Side-chain replacements in a minibinder against a DUF433 protein

The target is a bacterial DUF433 domain-containing protein, possibly one domain of a longer chain. Its site comprises the C-terminal helix and charged tail, together with helices and loops from earlier in the sequence.

Target sequence: MATAIDIGTLITQSPEVCDGRPRVAGTGVTVMRIAGWHRLGSNPEEIARKTGLTLAQIHAALAYYHANQETIDSDLDHEASEYDRLANEHRPKQR

Starting minibinder, 91 residues: SIREELLSEMRRAGEKLRELAEKNRESKPDVAENLEEQVEAIDKAIEISKDYDDEEAESVMRLFRKIVSRSDGEFFLLGNFLLKFVEVLSQ

Co-folded model of the target and the binder:
């Protein structure tokens, strides 16, 4: 049996990577991105298939998300409002 | 110009996504398919952006750079925000 993994080590953050946002260690996949898919209804197996991440990594990210949900939801909502502001300020011409 | 800068950044992103998709095509075909979907989205964003004036291009470039900085330079967009970005540009 492989050495037991401390699941707390599966998620990391550092100032130089992803603007310091929490991410799956060893990857550029942020908790915020995984949470976004989760909020849209994707299950962990679907996220794993699309990302190439393990279920352990996905579930660690989701656990981190739920433990820090207000902060991460606020980040996602702010990003969504940036999209809305872009649409309102500079309505792209319909073609 | 700001529009040409935006187009250059989007093209570079598309090139990286294509390379990553090709790298994963045999070993991780579902990952490659996801990356190819993102390539299609960015190609559409490029076509839309060709007609932007400088003010439109600056606004789009600011958001695009935020999206990119939230990824480890890999453009490994796994949360559908690139597709949402294109949807917004298409409105």

All structures are computed, and each reported effect reflects a model's assessment of the interface rather than a measurement. Target residues are always labelled as such; all others belong to the binder.

Initially, L63 and I67 in binder helix 3, and K84 and V88 in helix 4, gather around target Y83, while N80 and F81 meet target W37 and R33, respectively. Each candidate is built from and compared with the incumbent, the best design so far.

1. L78Q/K84W/Q91E is predicted to be deleterious. In the incumbent, K84 rests against target Y83, terminal Q91 grazes target P92, and L78 in helix 4 has no persistent partner. The candidate cannot be placed reliably on the target, so its contacts offer no explanation.

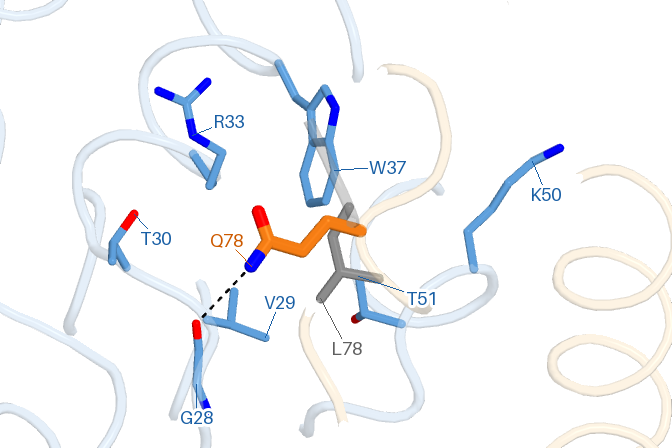
L78Q near target V29, R33 and W37, with the old side chain gray, the new one orange and target residues blue. The close-ups each come from a single predicted structure, whose polar contacts are dashed; only those that persist from model to model count as bonds in the text.

2. With L63M/Q91Y, the modelled interface deteriorates, and the binder's position becomes uncertain. Flexible methionine may fit against target Y83 and L86 less well than branched leucine, although the terminal tyrosine could also contribute.

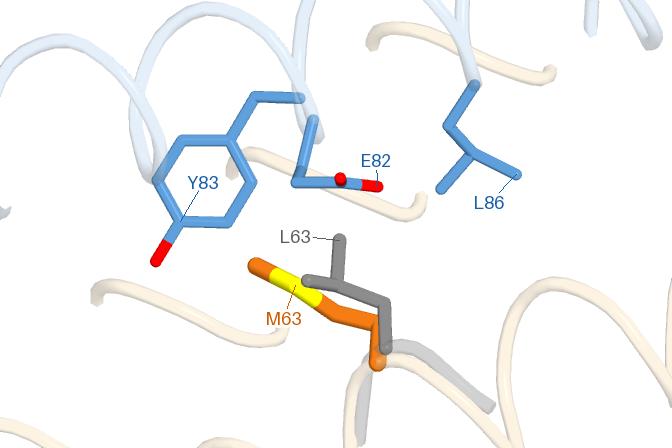
L63M, overlaid on the earlier pose, beside target E82, Y83 and L86.

3. L78S/L89F, both in helix 4, is predicted to destabilize the complex. L89 originally brushes target L86, and no dependable arrangement emerges for the candidate. Because L78 has no regular target contact, polar replacements here and in candidate 1 may disturb the binder's own packing.

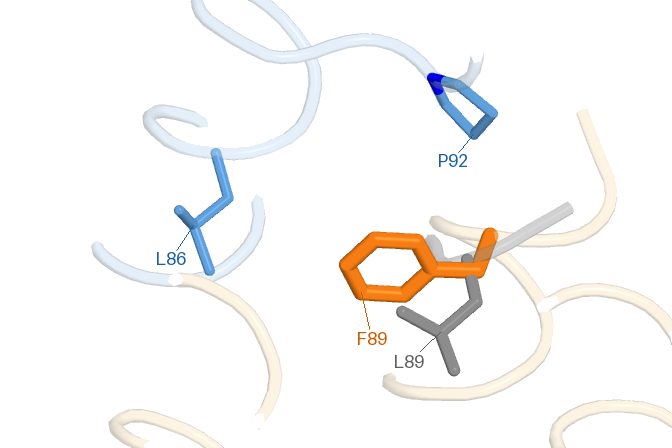
L89F with target L86 and P92.

4. With K66F/L77A, the modelled interface improves greatly. In helix 3, a salt bridge to target E82 gives way to a phenyl ring lying against target E79, E82, Y83 and L86. In helix 4, A77 meets target R33 and W37, whereas leucine had no steady partner. The ring plausibly covers nonpolar surface while alanine permits a closer approach, but their effects are not separated. Elsewhere, Y52 gains a hydrogen bond to target H90, and D72 a salt bridge to target R21. This candidate becomes the incumbent.

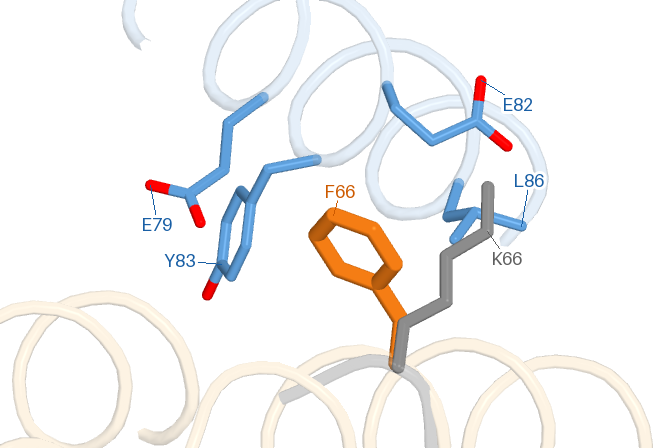
K66F among target E79, E82, Y83 and L86, with the old binder overlaid on the new pose.

5. E56S/R70Y, both in helix 3, is predicted to be strongly damaging. E56 hydrogen-bonds to the backbone of target K93 and pairs with target R95; the shorter serine does neither. Y70 hydrogen-bonds to target R21 but forfeits arginine's salt bridge to target E79. The binder shifts, and Y52 separates from target H90.

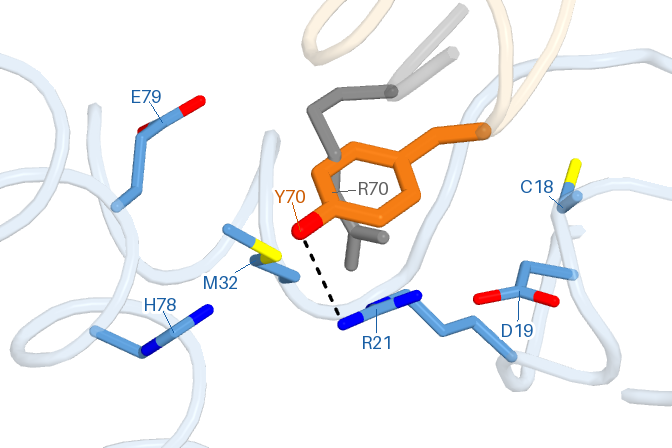
R70Y near target R21 and E79, with the old binder overlaid on the new pose.

6. D30L/L63D/D72S is predicted to destabilize the complex severely. The original residues contact target R49 (D30), target Y83, L86 and A87 (L63), and target R21, T30 and R33 (D72). The new geometry is unreliable, but burying a carboxylate at nonpolar position 63 is a likely cost.

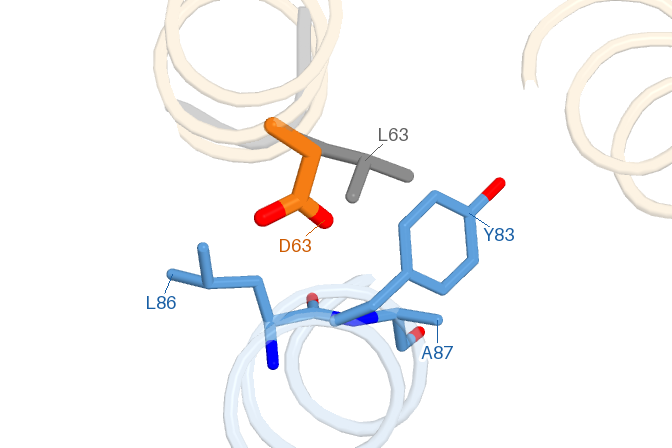
L63D, overlaid on the earlier pose, beside target Y83, L86 and A87.

7. D30Y/D53Q is predicted to be deleterious. Position 30 in helix 2 still touches target R49, whereas neutral glutamine at loop position 53 gives up the salt bridge to target K93. Links from D51 and E56 to target R95 also disappear, suggesting a looser hold on the basic tail.

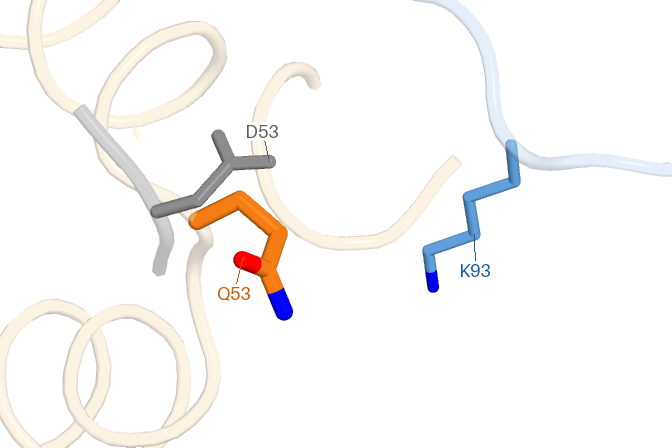
D53Q with target K93.

8. The modelled interface deteriorates sharply with D51E/E56T/D72Y. In the incumbent, D51 and E56 engage target R95, and D72 pairs with target R21 and R33. Short, uncharged threonine probably serves the tail poorly, though no trustworthy structure is available to confirm this.

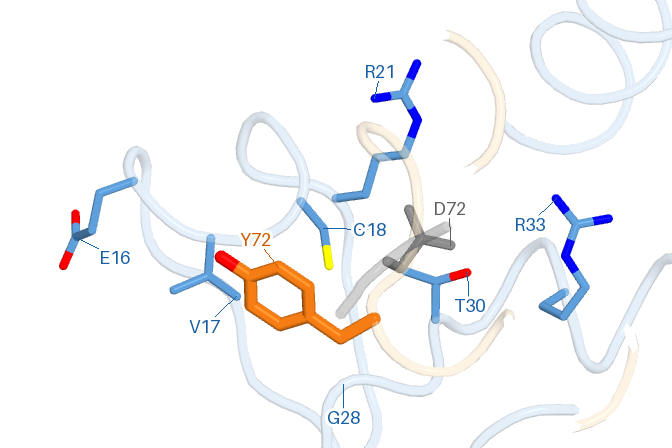
D72Y near target C18, R21, T30 and R33.

9. F66D/E74D is predicted to be highly deleterious, and the binding geometry is unresolved. D66 would put negative charge beside target E79 and E82, where the ring previously sat. Shortening loop residue E74 may also cost its hydrogen bond to the backbone of target G28.

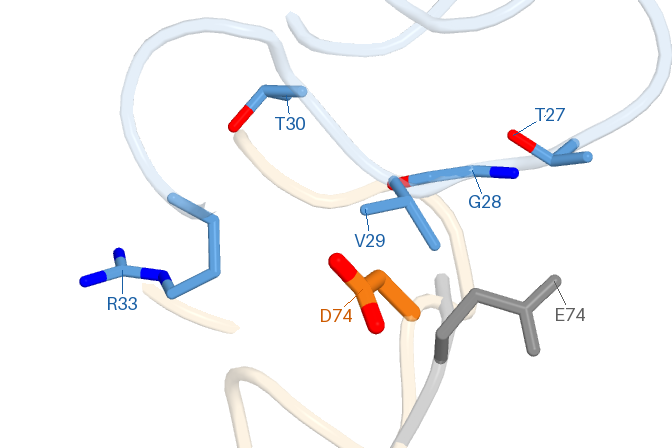
E74D near target G28, V29 and T30.

10. V31E/E56I/D72M is predicted to destabilize the complex greatly. It adds charge where V31 meets target T51 and removes acids that pair with target R95, R21 and R33. Without a credible placement, the cause remains open.

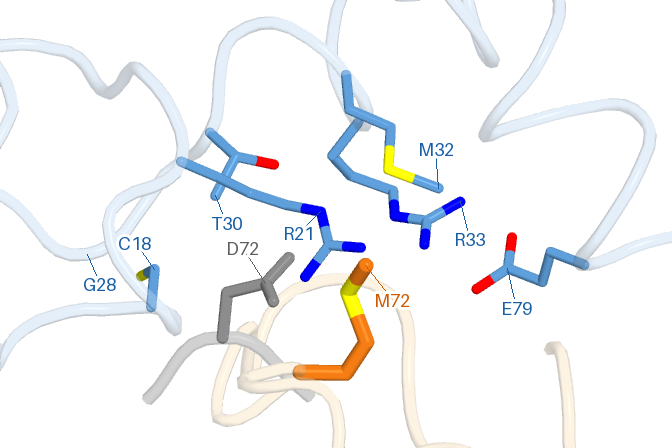
D72M near target R21, T30 and R33.

11. D30E/Y52K/K84I is predicted to be damaging. The three positions keep their respective contacts with target R49, H90 and Y83, but isoleucine cannot retain the salt bridge to target D84. D51 and E56 also lose their links to target R95, perhaps because K52 brings positive charge near the basic tail.

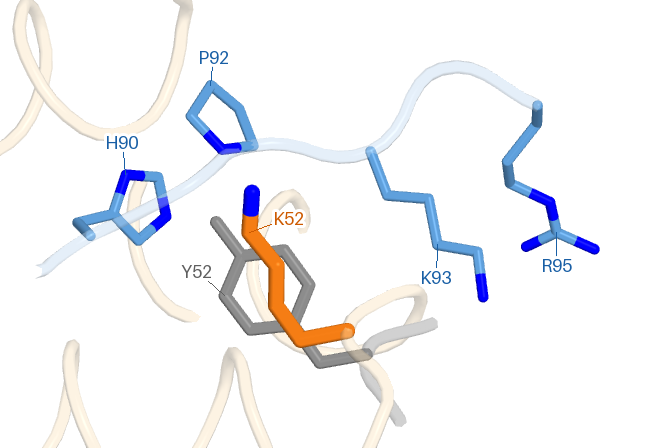
Y52K with target H90, P92, K93 and R95.

12. With K84L/F85V/V88A in helix 4, the modelled interface deteriorates. L84 stays against target Y83 but has no charge to pair with target D84. V85 and A88 only skim target Y83 and H90, respectively, and F81 loses target Y83. The smaller side chains probably cover this surface less completely.

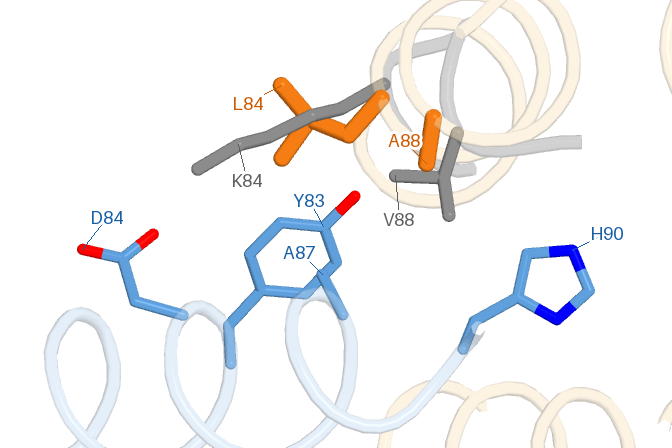
V88A and K84L beside target Y83, D84, A87 and H90.

13. N34Q/E56W is predicted to be severely damaging, and the model cannot settle on a placement. Lengthening N34 in helix 2 may disrupt its hydrogen bond to the backbone of target K50, while tryptophan cannot reproduce the E56 salt bridge to target R95.

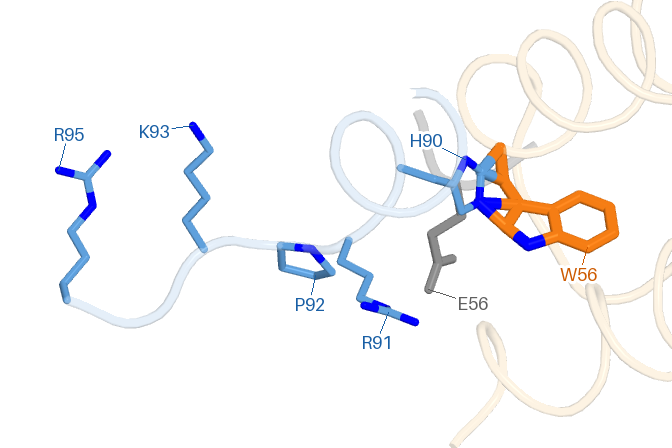
E56W near target H90, P92, K93 and R95.

14. E56D/F81E is predicted to be strongly deleterious. Aspartate keeps the charge yet makes only glancing contact with target H90 and R91, suggesting that reach matters at position 56. In helix 4, glutamate replaces a ring that lay against target E79 and Y83, and scarcely reaches the tyrosine.

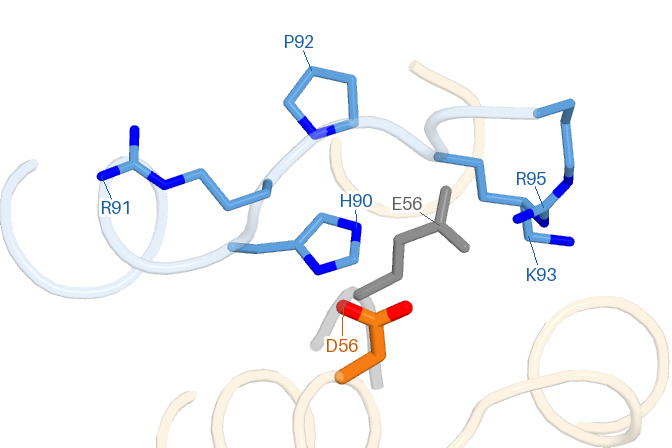
E56D near target H90, R91, K93 and R95.

15. The modelled interface deteriorates greatly with R62A/E74R/F85Q. Alanine removes a helix 3 salt bridge to target E89. R74 leaves target G28 and V29 to pair with target E79, close to the like charge of target R33. Although Q85 hydrogen-bonds to target Y83, the binder moves and Y52 loses target H90.

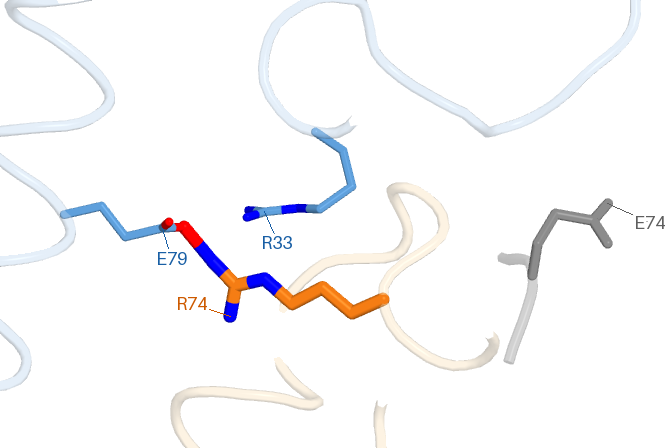
E74R near target R33 and E79, with the old binder overlaid on the new pose.

16. E56Q/E74D is predicted to destabilize the complex. Q56 lies against target H90 instead of bonding to target K93 and R95, suggesting that length without charge is insufficient. D74 still touches target G28 but lacks the hydrogen bond to its backbone.

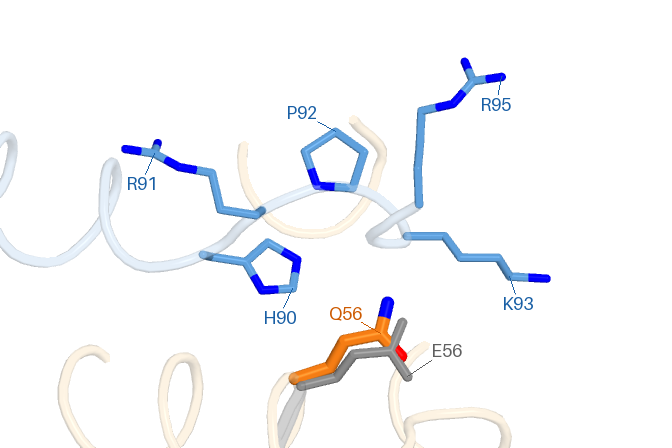
E56Q near target H90, K93 and R95.

17. Y52F/D53P/E55Q is predicted to be highly damaging. F52 lacks the hydroxyl that can bond to target H90, and positions 53 and 55 both lose salt bridges to target K93. The binder shifts, with Q55 now meeting target H90, which apparently does not compensate.

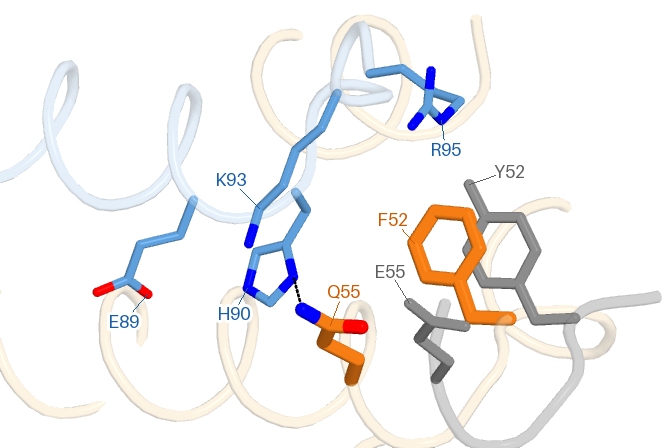
E55Q and Y52F near target E89, H90, K93 and R95.

18. D51E/D72N/N80Y is predicted to be beneficial. Where N80 in helix 4 only grazes target W37 and L40, tyrosine spreads across target R33, G36, W37 and L40. E51 preserves a main-chain hydrogen bond to target R95, and loop residue N72 exchanges its predecessor's salt bridges for contact with target C18. The added aromatic packing plausibly outweighs that loss, although no replacement is tested alone. This candidate becomes the incumbent.

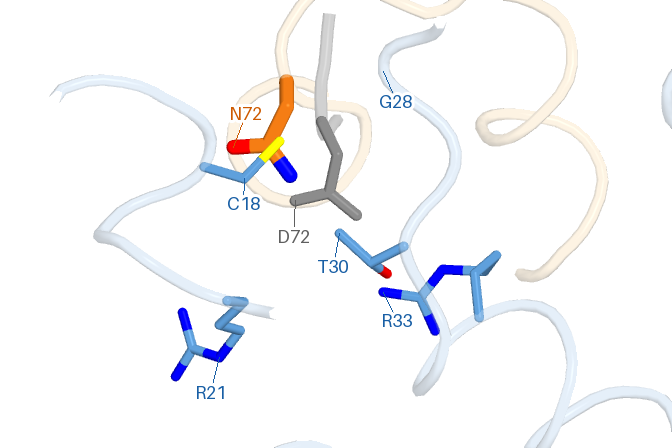
D72N near target C18, R21, T30 and R33.

The best design overall is candidate 18, which carries D51E/K66F/D72N/L77A/N80Y. Its interface is modelled with confidence and ranks far above that of the start.

Final sequence: SIREELLSEMRRAGEKLRELAEKNRESKPDVAENLEEQVEAIDKAIEISKEYDDEEAESVMRLFRFIVSRSNGEFFALGYFLLKFVEVLSQ

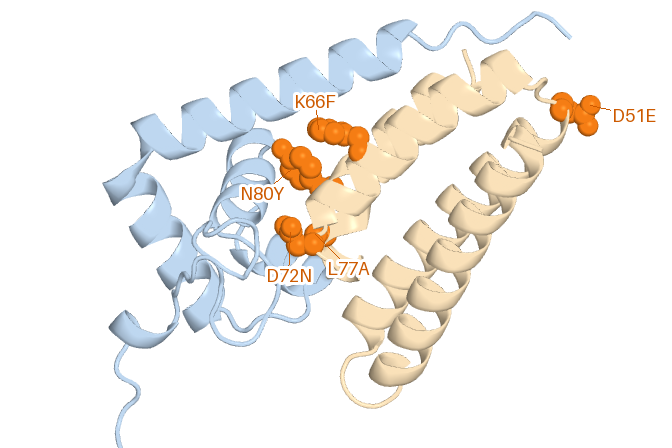
The final complex, with the target pale blue, the binder pale orange and side chains that differ from the start as orange spheres.

Because replacements are always combined, preferences at single positions are inferences. The predictions favor a nonpolar center of L63, F66, I67 and F81 around target Y83, with F85 and V88 retained alongside. They also favor a small residue at position 77 and an aromatic one at 80, facing the target helix that bears R33 and W37.

Around this center, the predictions favor complementary polar groups: Y52 for target H90, acids at 53 and 55 for target K93, and both the length and charge of glutamate at 56 for target R95. E74 reaches the backbone of target G28, while basic R62, R70 and K84 pair with target E89, E79 and D84, respectively. An acid at 72 appears dispensable. The changes to avoid are acids at 63, 66 or 81, polar residues at 78, trimming the end of helix 4, and removing the acids that face the target's basic tail.